Designing a minibinder against a Frankiaceae regulatory protein

The target was a regulatory protein from Frankiaceae, or possibly one domain of it, with this sequence: MRVIPVDVTAFTIMLAMGPAAPVMEQDNRGKESQKANADGELMFQVPIVFGSADGPASVVTVKVAGSAPTVQVGAPVVITGLVGRVWEMGSRHGVSFSAKSIKPASGAGSKG

The minibinder started from this sequence: SPPRFNVDFGISLSREVMRRVARNVARMVLKRKDPEGELRVLSIRLEPLPDGRIRVRLIARHAGRVYEVNLYFPQ

Here is the predicted structure of the unmutated complex.
């Protein structure tokens, strides 16, 4: 497995595109429960759009552990510790994204 | 004509959220160009396009200049 840190300062646009939601998995009986990481922390996910001043803006689901980020849909966020994790399973492969934190930008980042 | 920025989104949003996104995109783009400038949004218009997209056209004054910021959403 490869872990690739993402430089979030490369993006002009970083907005929440939906609310934080629990990451769900099925248990042994097919019942859904919230997924936990290796440290036992509950996982949440947030759809985030990343973009530059011109061109396409891409929506990526970003996972975070601990507590649900309090974000407003369509509002800027501050993301720390963003990483892409490359995974392979037989002939299938992809990248999943996680962050150490996702927070509203209105208090900390509004005075750029 | 004013300088223009064009951002293409791949998701549909409500009109209220589209307006919020337009204001925030304008602030993020224009503050990056001039961090000390004051942003004043002059108008926001939502226009359906013939190709099925919605264009959100935002006109703003920032640091003594007028800018046009266009966001495109699928319908």
């Amino acid at each position: 497995m490869r872990v690739i840190p993402v430089d979030v300062t490369a993006f002009t646009i970083m907005l929440a595109m939906g609310p934080a939601a629990p990451v769900m998995e099925q248990d042994n009986r097919g019942k859904e429960s919230q997924k936990a990481n290796a440290d036992g922390e509950l996982m949440f996910q947030v759809p985030i759009v990343f973009g530059s001043a011109d061109g396409p803006a891409s929506v990526v689901t970003v996972k975070v552990a601990g507590s649900a980020p309090t974000v407003q849909v369509g509002a800027p966020v501050v993301i720390t510790g963003l990483v892409g994790r490359v995974w392979e399973m037989g002939s299938r492969h992809g990248v999943s994204f996680s962050a150490k934190s996702i927070k509203p930008a209105s208090g900390a980042g509004s005075k750029g | 004509s004013p300088p223009r920025f064009n951002v293409d989104f791949g998701i549909s949003l409500s009109r209220e959220v589209m307006r919020r996104v337009a204001r925030n995109v304008a602030r993020m783009v224009l503050k990056r160009k001039d961090p000390e400038g004051e942003l004043r949004v002059l108008s926001i218009r939502l226009e359906p396009l013939p190709d099925g997209r919605i264009r959100v056209r935002l006109i703003a004054r920032h640091a003594g200049r007028v800018y046009e910021v266009n966001l495109y959403f699928p319908q």

Every structure here was modelled, and every binding outcome was predicted from those models rather than measured.

The first candidate carried V17L, in the binder's first helix, and it ranked higher than the starting design. Valine had rested against the target's V73, and leucine kept that partner, while the binder's R20 lost touch with target Q72. Leucine is longer by one carbon, so it may have fitted this hydrophobic spot more snugly. This became the best design so far.

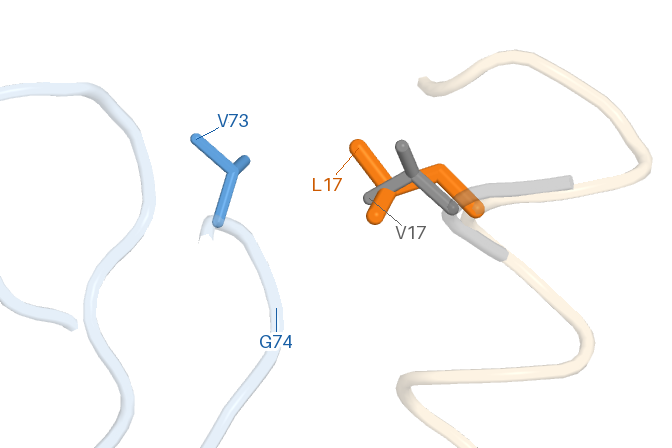
V17L beside target V73 and G74, with the old side chain in gray, the new one in orange and the target's residues in blue. Here and below, any dashes link polar atoms that lie close in one sampled model; the text goes by what most predictions agree on, which may be fewer bonds.

The next candidate combined R4E, in the binder's first strand, with V25F, in its first helix. The calculation strongly disfavored it. Binder R4 had only grazed target D54, and V25 had lain against target I13. The altered binder could not be placed reliably on the target, so there were no new contacts to read. A bulky ring may have crowded the interface, or glutamate may have been repelled by D54. Both replacements were dropped.

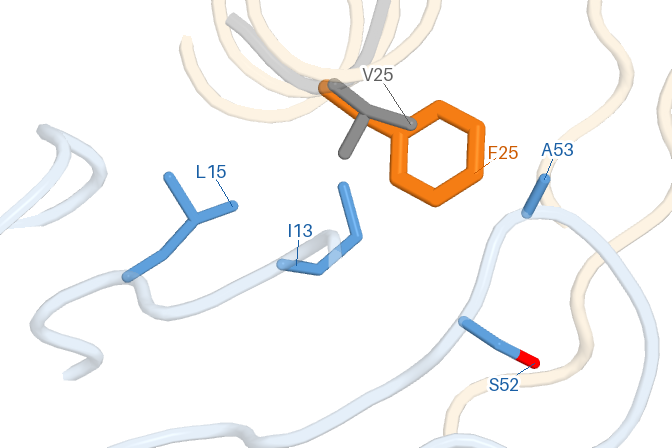
V25F with target I13, L15, S52 and A53.

Further along the helix came V29I, which was predicted to boost binding. In the best design so far, valine touched target T12, I13 and A53, whereas isoleucine stayed with T12 and A53. The contacts alone did not explain the gain, though a slightly larger branched side chain may have filled the space better. I29 was carried forward with L17.

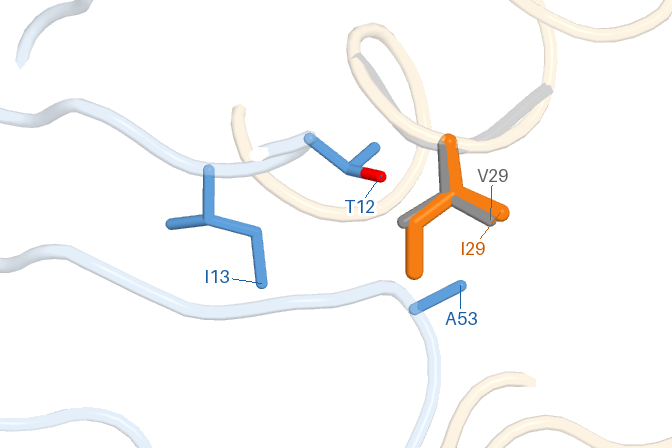
V29I among target T12, I13 and A53.

V25A in the helix, together with I44L in the second strand, left the ranking about where it was. Alanine still reached target I13, and the binder's I29 regained contact with that residue. Position 44 had no lasting contact with the target either way. So position 25 seemed to tolerate a smaller side chain, perhaps with help from its neighbor, but the pair was not kept.

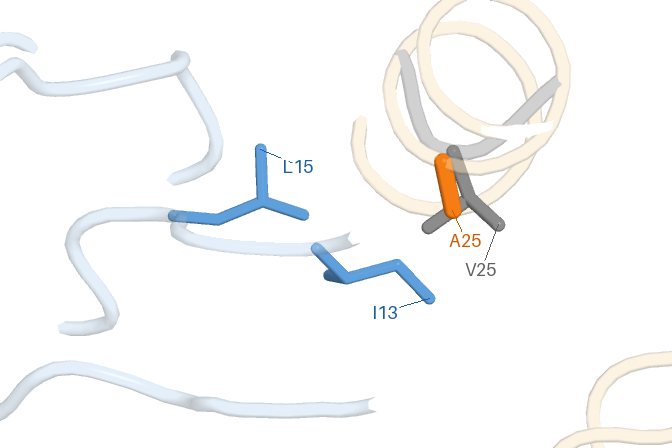
V25A near target I13 and L15.

With R27E, also in the helix, predicted binding was essentially unchanged. Neither arginine nor glutamate engaged the target steadily, which probably explains why even a reversal of charge mattered so little. The binder kept R27.

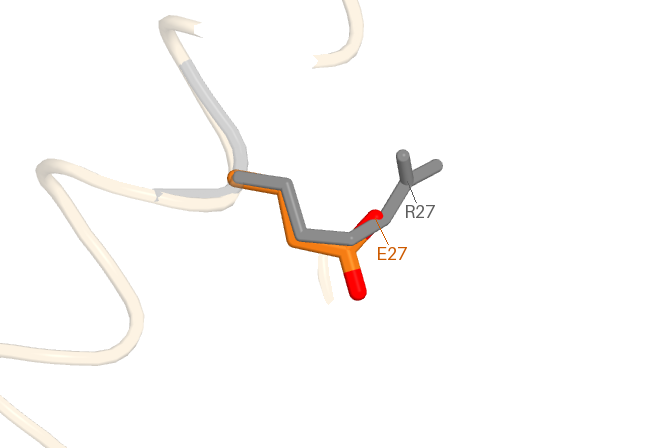
R27E on the binder's helix, with no target residue near enough to be drawn.

Then M28Q, in the helix, was paired with P74R, in the fourth strand, and the calculation favored the result. Methionine had spread across target I13, M14, L15 and P76. Glutamine stayed against I13 and formed a hydrogen bond to the backbone of M14. Elsewhere, binder N24 gained contact with target L15, and binder I11 came away from target V59.

An amide can satisfy an exposed backbone group on a target strand far better than methionine can, and position 74 had no stable target contact before or after. That made Q28 the likelier source of the gain, although neither replacement was tested alone. Both entered the best design so far.

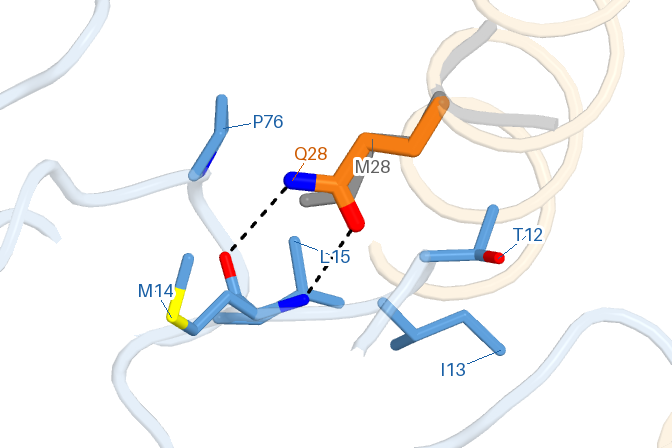
M28Q with target T12, I13, M14, L15 and P76.

A candidate with D8S in the first strand and L17P in the helix was predicted to bind worse. Serine preserved aspartate's main-chain hydrogen bonds to target G55 and A57, but proline hardly reached target V73, where leucine had sat. The surroundings shifted too: binder L13 lost target M17, binder I11 picked up target M17 and V59, and binder R20 returned to target Q72. Proline lacks the backbone hydrogen that helices use for bonding, so it was the more plausible cause. The pair was set aside.

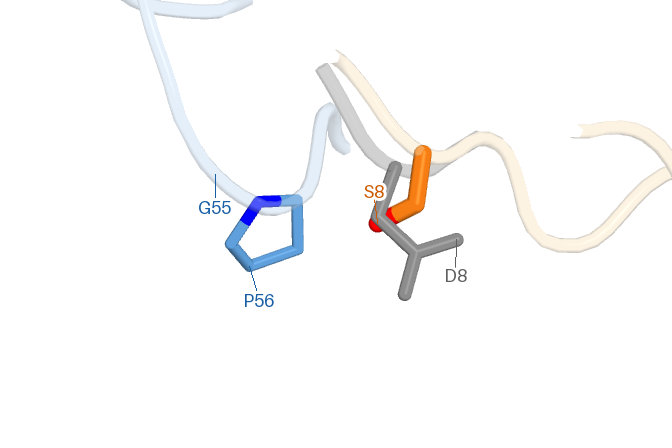
D8S next to target G55 and P56.

D8E, tried alone, ranked about level with the best design so far. Glutamate made the same backbone-to-backbone hydrogen bonds with target G55 and A57. Those bonds had now appeared with aspartate, serine and glutamate, suggesting that the target mainly recognized the main chain here. D8 stayed.

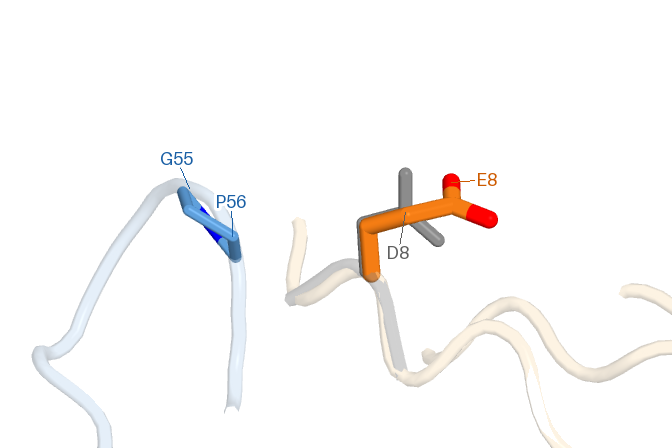
D8E next to target G55 and P56.

Back in the helix, Q28R was predicted to diminish binding. Glutamine's contact with target I13 and its hydrogen bond to the M14 backbone both disappeared. Arginine instead leaned on target T12 and bonded to its backbone, while binder I11 recovered target V59. The longer side chain apparently overshot the site that suited glutamine, and a hydrogen bond somewhere else did not make up for it. Q28 was retained.

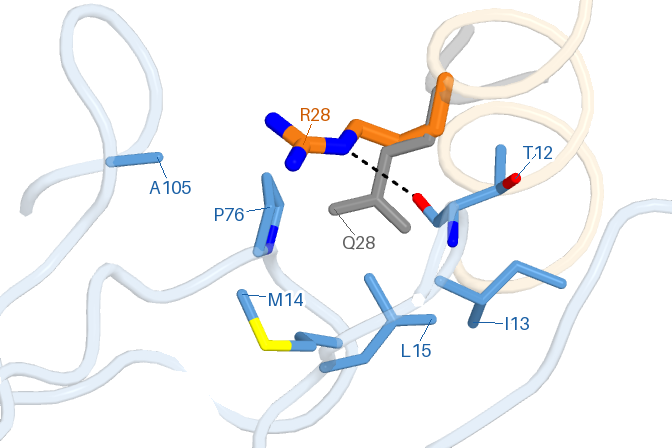
Q28R with target T12, I13, M14, L15 and P76.

The following candidate joined S12T, in the loop before the helix, to K33R, within the helix. It was neither favored nor disfavored. Both were conservative replacements at positions that had no persistent target contact before or after, so they had little to act on. Neither was adopted.

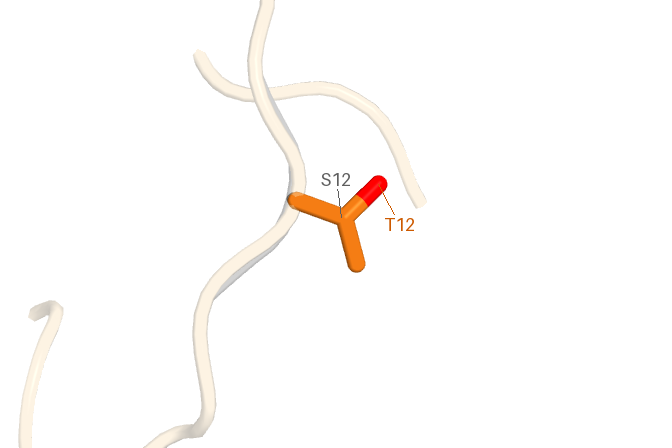
S12T in the binder's loop, with no target residue close enough to be shown.

I29F, in the helix, ranked far lower. Phenylalanine kept isoleucine's partners, target T12 and A53, and added I13 and S52. Touching more of the target was evidently not the same as fitting it. Taken together, valine, isoleucine and phenylalanine suggested a space with room for one extra carbon but not for a rigid aromatic ring. Isoleucine remained.

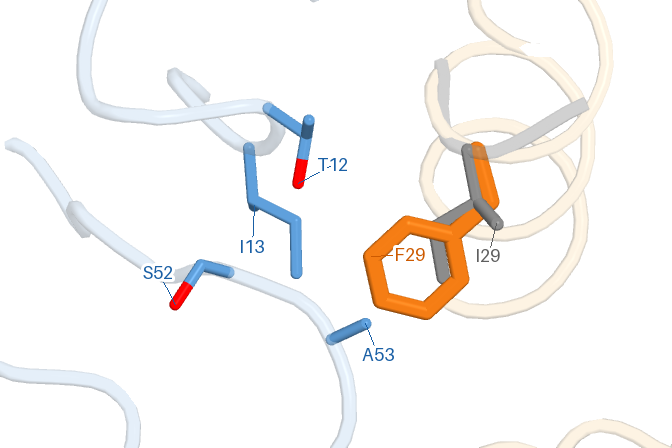
I29F among target T12, I13, S52 and A53.

N6W in the first strand came with R20V in the helix, and predicted binding hardly moved. The backbone of N6 had hydrogen-bonded to target D54 and G55. Tryptophan lay against both, and its main chain kept a bond to D54 while exchanging the G55 backbone for that of D54. Valine at position 20 still touched target G74 but could not supply arginine's hydrogen bond to the V73 backbone, and binder V21 lost target L15. Gains and losses may have cancelled, or neither may have mattered much. The best design so far stood.

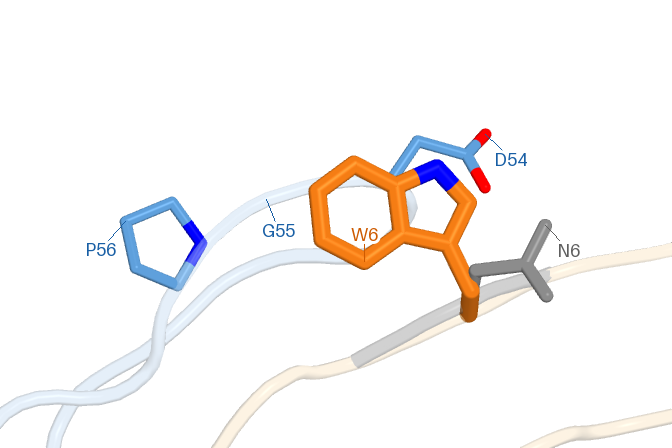
N6W alongside target D54, G55 and P56.

F9L, in the loop just after the first strand, was disfavored by the calculation. Phenylalanine had spanned target V49 and A57, but leucine reached only V49, and renewed contact between binder I11 and target V59 did not compensate. This hydrophobic patch seemed to call for the breadth of the ring, and F9 was kept.

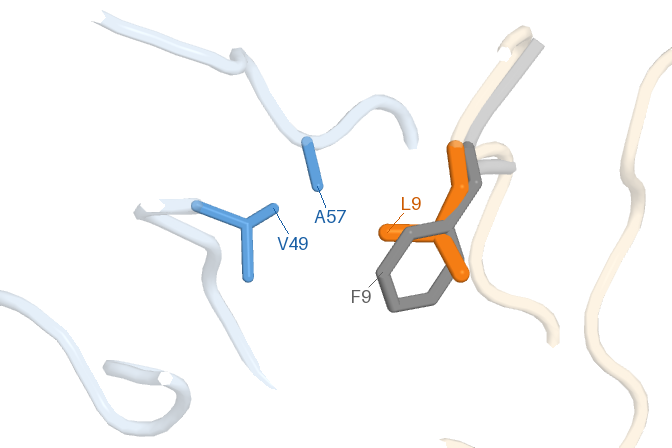
F9L with target V49 and A57.

For R32T, late in the helix, the ranking stayed much the same. Arginine had hydrogen-bonded to the backbones of target T9 and F11 and rested on T12, whereas threonine merely brushed T12. The contacts gave no clear reason why this loss was tolerated. Perhaps bonds at the rim of the interface, in competition with water, were worth little. R32 was left in place.

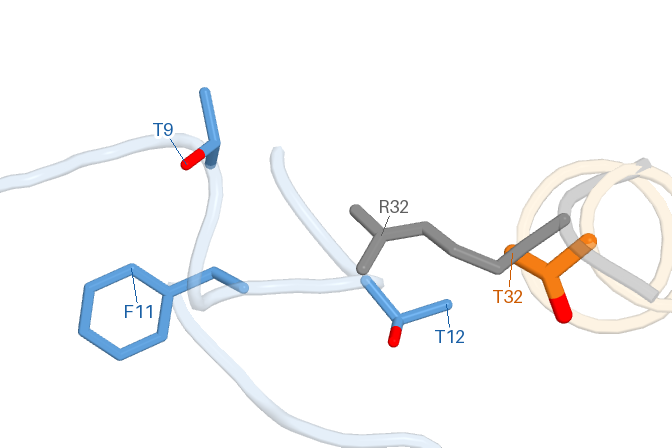
R32T near target T9, F11 and T12.

In the first strand, V7Q was predicted to bind far worse. Valine had sat against target I13. Glutamine kept that contact, touched target D54 and hydrogen-bonded to the backbones of S52 and A53, while binder F9 gained target M17. Those additions did not account for the decline. One possibility is that burying a long polar group cost more than its bonds repaid, and valine is also better suited to a strand. The replacement was discarded.

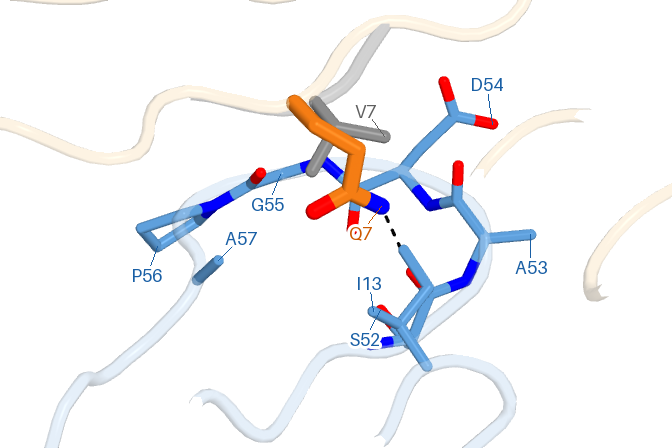
V7Q with target I13 and the target loop from S52 to A57.

I11H, in the binder's loop, made no appreciable difference to predicted binding. Isoleucine had only skimmed target M17 and V59, and histidine settled against V59. That contact had come and gone in earlier candidates, and it seemed to contribute little. I11 stayed.

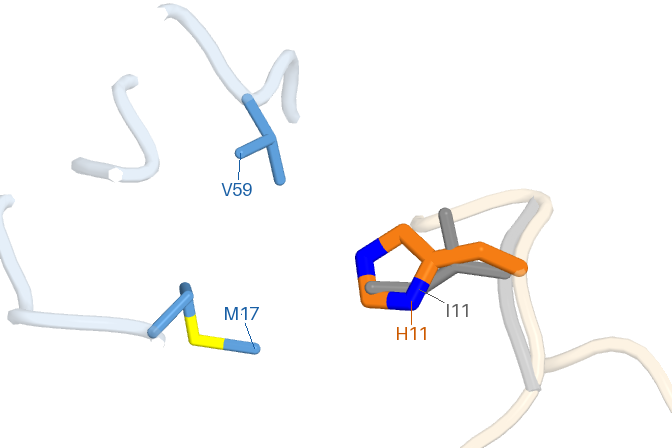
I11H beside target M17 and V59.

The best design overall was therefore the sixth candidate, which carried V17L, M28Q, V29I and P74R. It ranked far higher than the starting design, and its interface was predicted with confidence.

Its sequence was: SPPRFNVDFGISLSRELMRRVARNVARQILKRKDPEGELRVLSIRLEPLPDGRIRVRLIARHAGRVYEVNLYFRQ

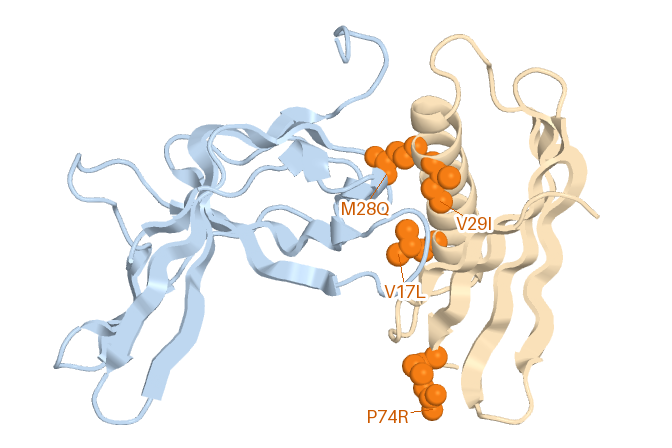
The whole final complex, with the target in pale blue, the binder in pale orange and the side chains that differ from the start as orange spheres.

So what did this target want from a binder? The predictions favored a strand and a helix working together. In the strand, binder positions 6 and 8 offered their backbones to the target loop from D54 to A57, with apparent freedom in their side chains. Around them sat hydrophobic residues: binder F5 on target A53, a compact V7 on target I13 and, in the following loop, an aromatic F9 across target V49 and A57 and L13 on target M17.

Along the helix, the calculation preferred leucine at position 17 against target V73, and isoleucine at 29 against target T12 and A53. It accepted a small hydrophobic residue at 25. Glutamine at 28, bonded to the target's M14 backbone, was favored over arginine and, in company with P74R, over methionine. Binder V21 and N24 lay against target L15 but were never varied, while the hydrogen bonds of R32, and possibly R20, appeared dispensable.

The predictions argued against an aromatic ring at binder position 29, glutamine at 7, leucine at 9 and arginine at 28. They probably also argued against a ring at 25 and proline at 17, each seen only with another replacement. What they favored was a side chain matched in size and polarity to its site, even when an alternative touched more of the target.